# Side-chain replacements in a minibinder against the molybdopterin synthase sulfur carrier subunit

Target, the bacterial molybdopterin synthase sulfur carrier subunit: MATVIFFASIREDLGTNQMSVDIESGTRVSALINALATMNGPEWGAILKAENIKIAVNQELITSDIELNAQDEVAFFPPVTGG

Starting design, a 94-residue minibinder: SKKVMDFFKKMYNLAKKYGFKEFIEAYDELLEYEEEVKEFLDEVEEIVDFLAEFLNSLDLNKPDDFEDFKFLMKVSTTLVKKLIKLAKEKRANQ

In silico complex, binder last:
């Protein structure tokens, strides 16, 4: 299972700091976000797709919609400051 | 860029204060490749801008913020190790 981690205001807005999600290897990060929105409601999609959200996979910040492995760690960071 | 190295120096000082040995070792190794790493610093500048802003948003006296800081330290260590790998490949190709 993949581990999904939510930081700072995302943790507060979603009401949880982490969860496990069953995904197949080769699932893209965008597909994971869509699955989370399907599981938990469209508000999750709005929060996790917000502009300037930063995503780390296995502690490495990504710049593209990479493919995941089934046991990857995916962390979401909110935009920092109104800048 | 100087901004990137300034951020790594700030993280190094925090790593010494709180005992993050893995970052300390990575930073020391990064300095050995200072010339080679220069060409890659601009490529990570946006990532470092985010990391610096996120760090500045944390109050390390709050337990939840300190947990976030510990993860930020891991992300920073991974970034430094990636820069070292790129620098080693450049030196090997000279």
């Amino acid at each position: 299972m993949a581990t999904v981690i939510f930081f700072a205001s995302i943790r507060e807005d979603l009401g949880t700091n982490q969860m496990s999600v069953d995904i197949e290897s080769g699932t893209r990060v965008s597909a994971l976000i869509n699955a989370l929105a399907t599981m938990n409601g469209p508000e999750w999609g709005a929060i996790l797709k917000a502009e300037n959200i930063k995503i780390a996979v296995n502690q490495e910040l990504i710049t593209s919609d990479i493919e995941l492995n089934a046991q990857d760690e995916v962390a979401f960071f909110p935009p920092v400051t109104g800048g | 860029s100087k901004k990137v190295m300034d951020f790594f120096k700030k993280m190094y000082n925090l790593a010494k204060k709180y005992g993050f040995k893995e970052f300390i070792e990575a930073y020391d190794e990064l300095l050995e490749y200072e010339e080679e790493v220069k060409e890659f610093l601009d490529e990570v500048e946006e990532i470092v801008d985010f990391l610096a802003e996120f760090l500045n948003s944390l109050d390390l006296n709050k337990p939840d913020d300190f947990e976030d800081f510990k993860f930020l330290m891991k992300v920073s260590t991974t970034l430094v190790k990636k820069l070292i790998k790129l620098a080693k490949e450049k030196r090997a190709n000279q």

The target site had a hydrophobic core of Phe7, Leu61, Ala75, Phe77 and Val80, bordered by Arg11, Lys54, Gln59, Glu60 and Glu73. The binder met it with helix 2, including positions 47 to 54, and helix 3, including positions 64 to 82.

All structures and binding outcomes here were computed, not measured. Each mutant was made from and compared with the reference, the best design up to that point, and replacements were carried forward only where stated.

## Phe50→Glu

This mutant was predicted to bind worse than the starting design. Binder Phe50 had lain against target Lys54, Leu61, Phe77 and Val80, whereas glutamate reached only Lys54. The salt bridge it formed there apparently could not repay the lost hydrophobic contact.

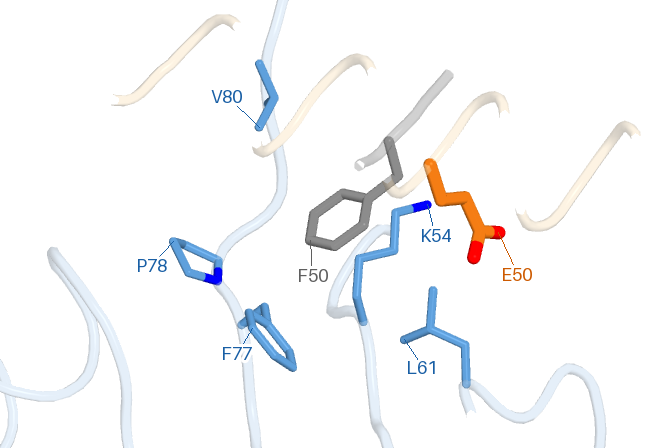
Phe50→Glu beside target Lys54, Leu61, Phe77 and Val80, with the old side chain gray, the new one orange and target residues blue. In every panel, a dashed line is a polar contact in that particular model; the text counts only contacts that most of the models share.

## Ile47→Asp

Predicted affinity rose sharply, and the mutant became the reference. Both side chains touched target Leu61 from helix 2, and aspartate gained no new partner, so the contacts did not explain the improvement.

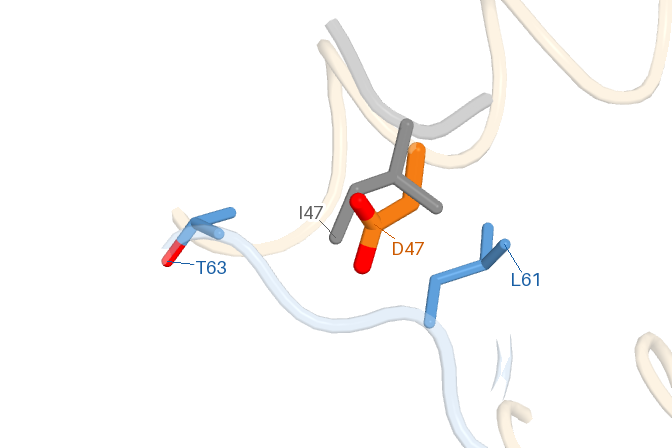
Ile47→Asp beside target Leu61 and Thr63.

## Phe71→Ile

The predicted effect was strongly negative. From helix 3, binder Phe71 had spanned target Phe7, Gln59, Glu73, Ala75 and Phe77. Isoleucine kept only Phe7, probably because a short, branched side chain could not cover the same surface as a flat ring.

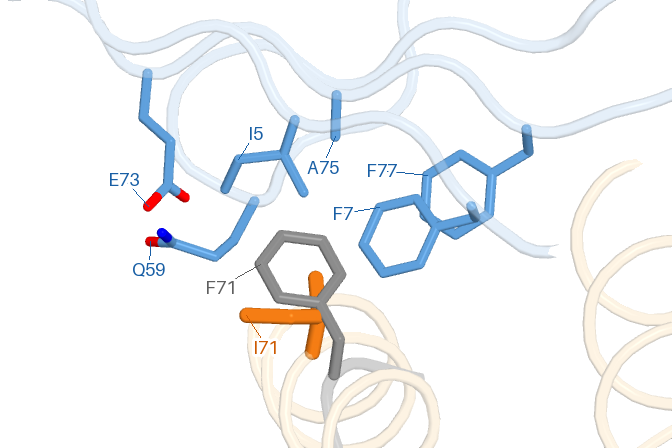
Phe71→Ile among target Phe7, Gln59, Glu73, Ala75 and Phe77.

## Phe50→Gln + Thr78→Ser

The double mutant was predicted to bind much more weakly. Binder Gln50 retained target Lys54 but lost the ring's hydrophobic partners. Binder Thr78 had rested on target Gln59 and Glu60, while serine only grazed Gln59. Either loss could have contributed.

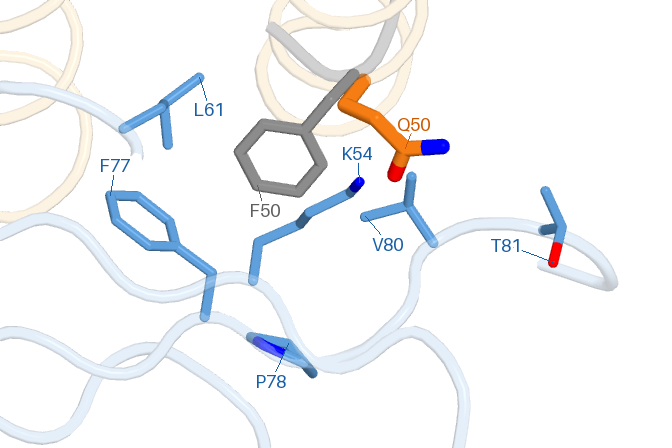
Phe50→Gln near target Lys54, Leu61, Phe77 and Val80.

## Phe71→Arg

Predicted affinity fell. Arginine reached target Phe7 and Phe77 and formed a salt bridge with Glu73, but gave up Gln59 and Ala75. Its length and charge may have made up for part of what the ring supplied.

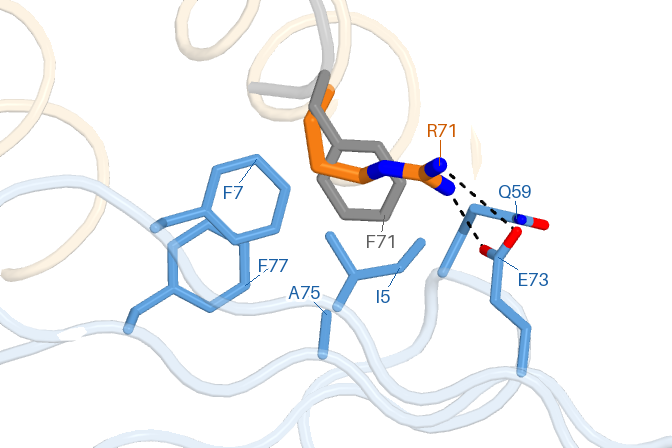
Phe71→Arg with target Phe7, Glu73, Ala75 and Phe77.

## Phe71→Leu

This mutant was predicted to bind far worse. Like isoleucine, leucine touched only target Phe7, and an added contact between that residue and binder Phe54 did not compensate. Hydrophobicity alone seemed insufficient at binder position 71.

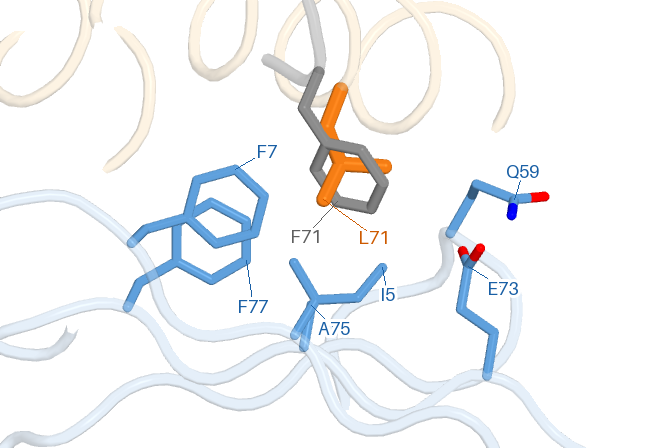
Phe71→Leu among target Phe7, Gln59, Glu73, Ala75 and Phe77.

## Asp47→Thr

The predicted effect was negative. Threonine lay against target Leu61 just as aspartate had. A preference for negative charge, or against β-branching in the helix, was possible, but the contacts offered no evidence for either.

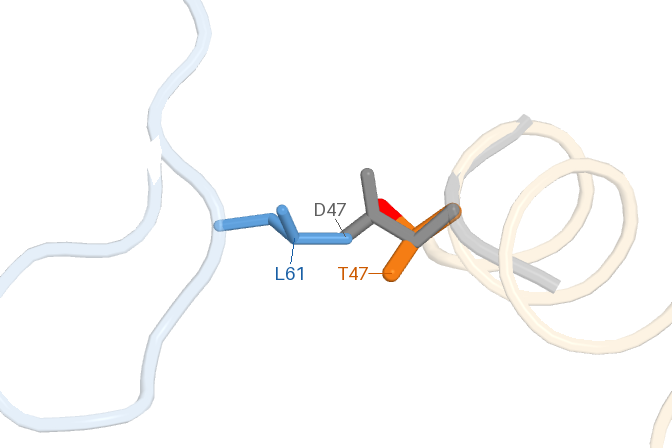
Asp47→Thr next to target Leu61.

## Leu51→Gln + Glu53→Gly

The pair was predicted to bind more tightly, and both replacements joined Asp47 in the reference. Binder Leu51 had leaned on target Leu61, and binder Glu53 on target Val80; their successors hardly reached those partners. Binder Val75 also lost touch with target Leu61. Thinner contact did not explain the gain, and neither replacement could be credited alone.

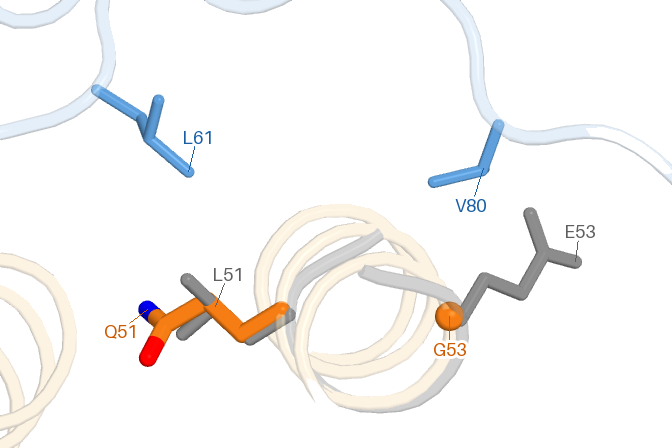
Leu51→Gln + Glu53→Gly with target Leu61 and Val80.

## Phe50→Asp + Lys74→His

Predicted affinity fell steeply. Binder Asp50 made a salt bridge with target Lys54 but no longer reached Leu61, Phe77 or Val80, while binder His74 preserved the contact with target Gln59. The missing ring was the likelier cause, although the two replacements were not separated.

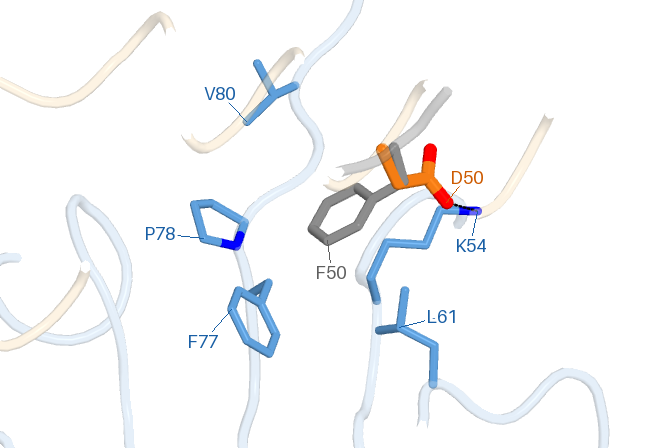
Phe50→Asp near target Lys54, Leu61, Phe77 and Val80.

## Lys74→Arg

This mutant was predicted to bind more weakly. Arginine kept both the positive charge on helix 3 and the contact with target Gln59. Its bulkier end found no additional partner, and the reason for the decline remained unclear.

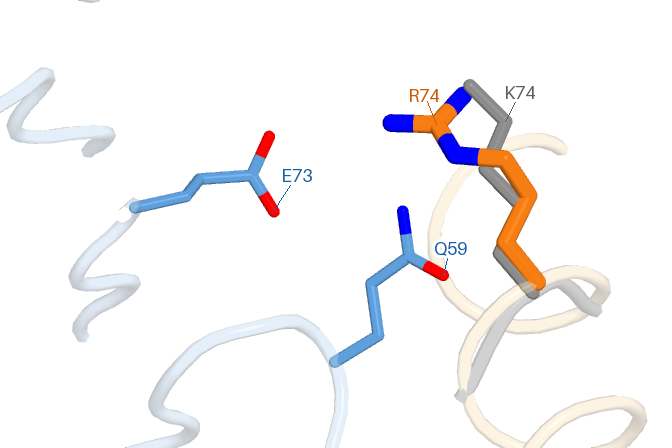
Lys74→Arg beside target Gln59 and Glu73.

## Asp47→Trp

The predicted effect was large and negative. Tryptophan extended beyond target Leu61 to Lys54, Ile62 and Thr63, so wider contact did not mean a better design. Its bulk may have suited this edge of the site poorly, or the lost carboxylate may have mattered.

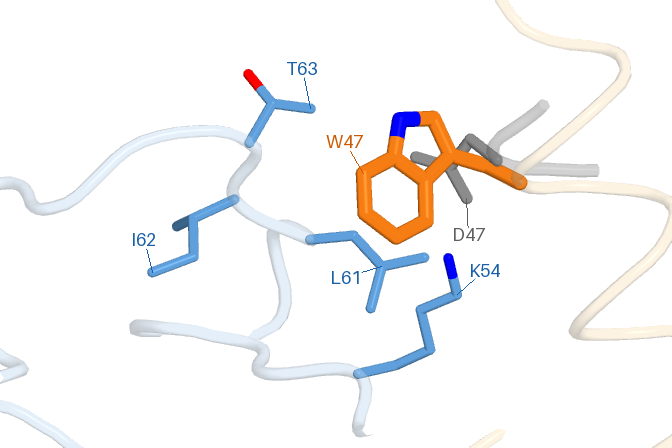
Asp47→Trp with target Lys54, Leu61, Ile62 and Thr63.

## Gln51→Tyr

The mutant was predicted to bind much worse. Where glutamine had only brushed target Leu61, tyrosine pressed against Leu61 and Phe77. Binder Lys74 and Thr78 gained polar bonds, but binder Phe71 lost target Gln59, and binder Lys82 lost its salt bridge to target Glu60. The added ring may have disturbed the seating of helix 3.

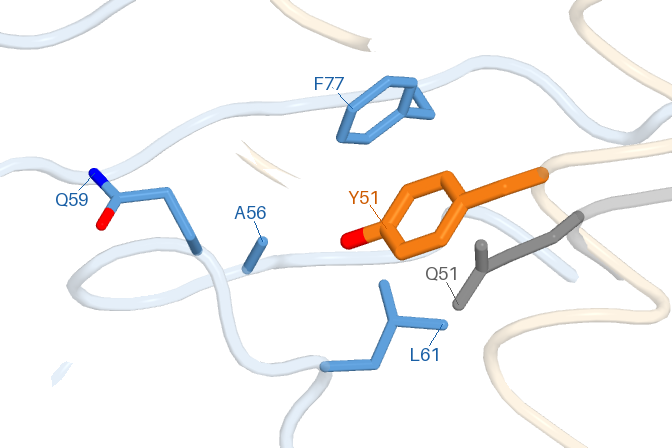
Gln51→Tyr near target Ala56, Gln59, Leu61 and Phe77.

## Asp68→Ile + Lys74→Tyr

Predicted affinity fell far below that of the reference. Binder Asp68 had touched target Phe7, hydrogen-bonded to the Ala8 backbone and paired with Arg11, while binder Lys74 had met target Gln59. Isoleucine's side chain could not supply those polar bonds, but the mutant could not be placed reliably on the target, leaving its contacts and the cause uncertain.

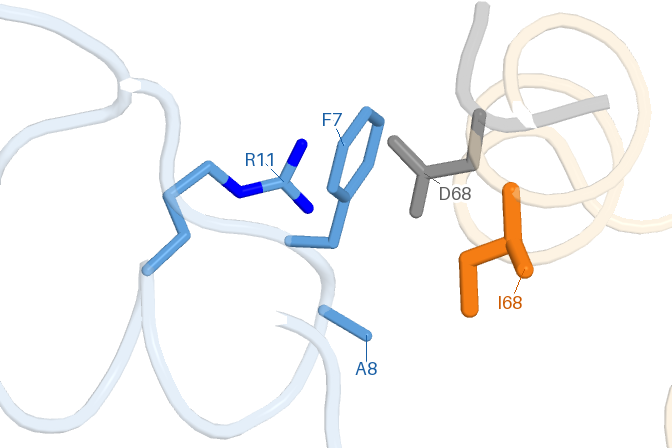
Asp68→Ile with target Phe7, Ala8 and Arg11.

## Phe71→Trp

This mutant was predicted to bind far more weakly. Tryptophan kept target Ile5, Phe7, Gln59 and Glu73, all touched by phenylalanine in the reference, but lost Ala75 and Phe77. The double ring was probably too large to settle in the same way.

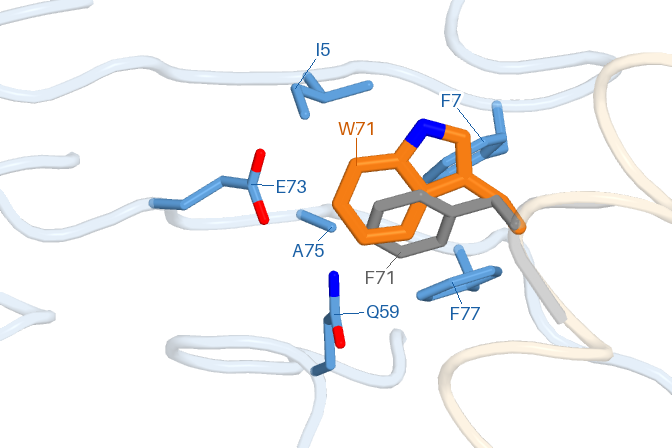
Phe71→Trp among target Ile5, Phe7, Gln59, Glu73, Ala75 and Phe77.

## Phe71→Val

Valine had a strongly negative predicted effect. Of the ring's partners, only target Phe7 remained. As with isoleucine and leucine, the side chain appeared too short to span the target's strands.

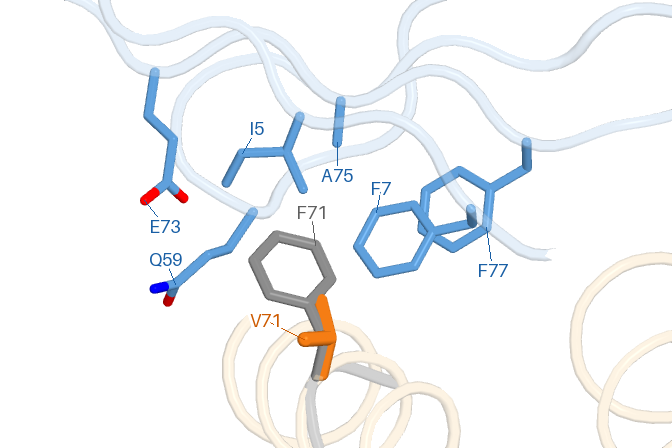
Phe71→Val with target Ile5, Phe7, Ala75 and Phe77.

## Asp64→Glu

Predicted affinity was essentially unchanged, and the reference stood. Aspartate had scarcely reached target Arg11, whereas the longer glutamate formed a salt bridge with it. That gain may have been offset by the nearby negative charge of target Glu12 and the loss of binder Asp68's hydrogen bond to target Ala8.

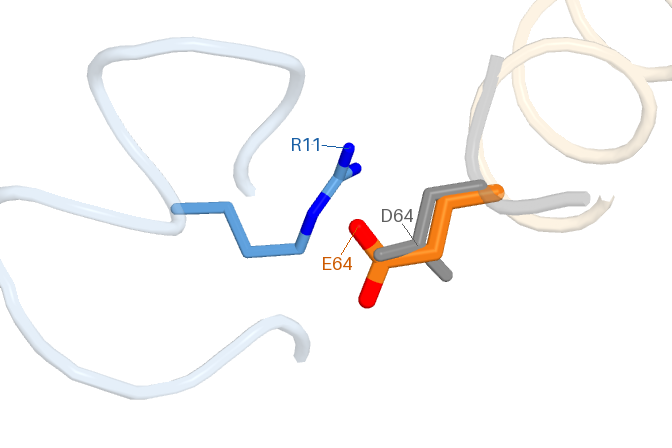
Asp64→Glu next to target Arg11.

## Asp47→Ile

Restoring the starting residue had a negative predicted effect. Isoleucine touched target Leu61 as aspartate had, and binder Gln51 and Val75 closed onto it too. The preference for aspartate thus held in a second background, still without an evident structural reason.

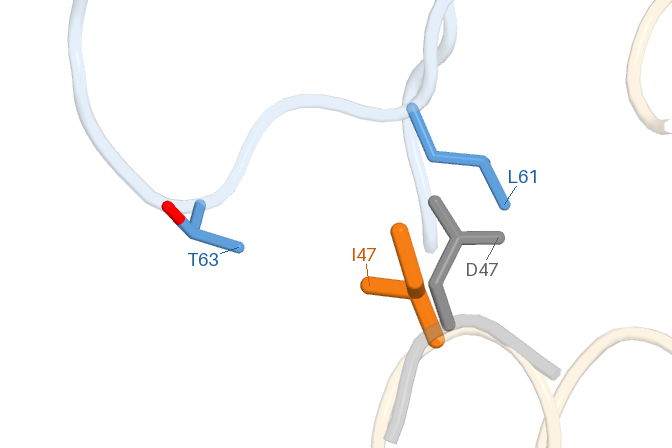
Asp47→Ile beside target Leu61 and Thr63.

## Phe71→Tyr

The mutant was predicted to bind better and became the reference. Tyrosine preserved the contacts with target Ile5, Phe7, Gln59, Glu73, Ala75 and Phe77 and added a hydrogen bond to Glu73. Binder Val75 also regained target Leu61. The gain plausibly came from keeping the ring's fit while offering a hydroxyl to the neighboring carboxylate.

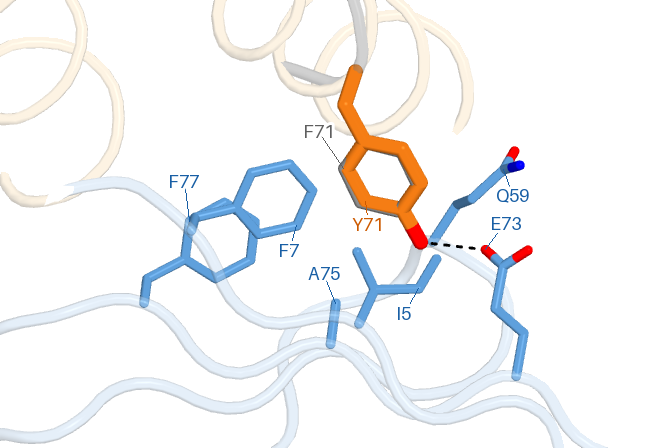
Phe71→Tyr among target Ile5, Phe7, Gln59, Glu73, Ala75 and Phe77.

## Phe50→Met + Asp68→Ile

Predicted affinity fell sharply. Binder Met50 touched target Leu61 and Thr63, giving up Lys54, Phe77 and Val80. Binder Ile68 lay against target Phe7 and Phe77 but lacked the bonds to Ala8 and Arg11. Contacts also changed elsewhere, suggesting a shifted binder, and the loss could not be assigned to one replacement.

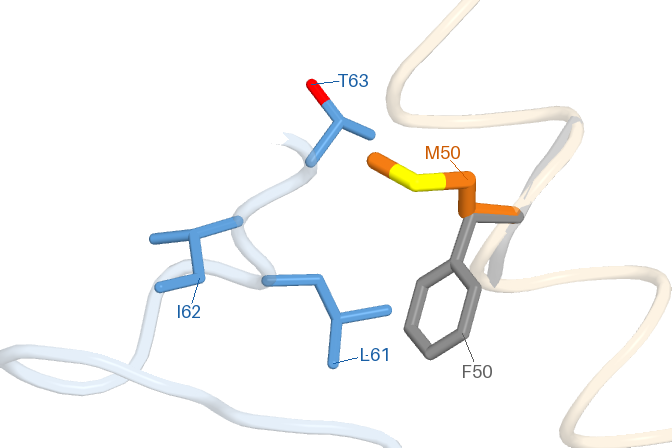
Phe50→Met near target Leu61, Ile62 and Thr63, with the old binder laid onto the new pose.

## The final design and what the target favored

The best design carried Ile47→Asp + Leu51→Gln + Glu53→Gly + Phe71→Tyr. It was predicted to bind far better than the start, and its interface was modelled with confidence.

Final sequence: SKKVMDFFKKMYNLAKKYGFKEFIEAYDELLEYEEEVKEFLDEVEEDVDFQAGFLNSLDLNKPDDFEDFKYLMKVSTTLVKKLIKLAKEKRANQ

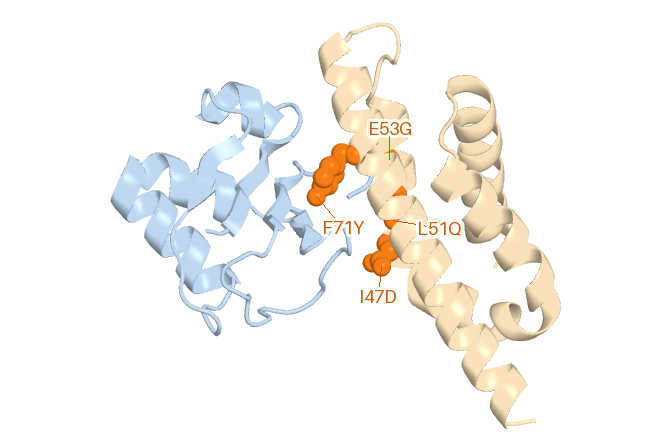
The final complex, with the target pale blue, the binder pale orange and side chains that differ from the start as orange spheres.

The predictions favored two aromatic anchors on the binder. Position 71 did best with tyrosine, which covered the target's strands and bonded to target Glu73, followed by phenylalanine; aliphatic residues, arginine and tryptophan all fared worse. Position 50 favored phenylalanine across target Leu61, Phe77 and Val80, although only glutamate was tested there alone.

Around these anchors, the predictions favored aspartate at binder position 47, and Gln51 with Gly53 as a pair. The best design also retained binder Asp68 against target Ala8 and Arg11, binder Phe54 and Val75 on hydrophobic surface, and binder Lys74, Thr78 and Lys82 along target Gln59 and Glu60. Of these retained residues, only Lys74 was replaced alone, and it was preferred to arginine.

The predictions argued against large rings at binder positions 47 and 51, and against trading an aromatic anchor for a salt bridge.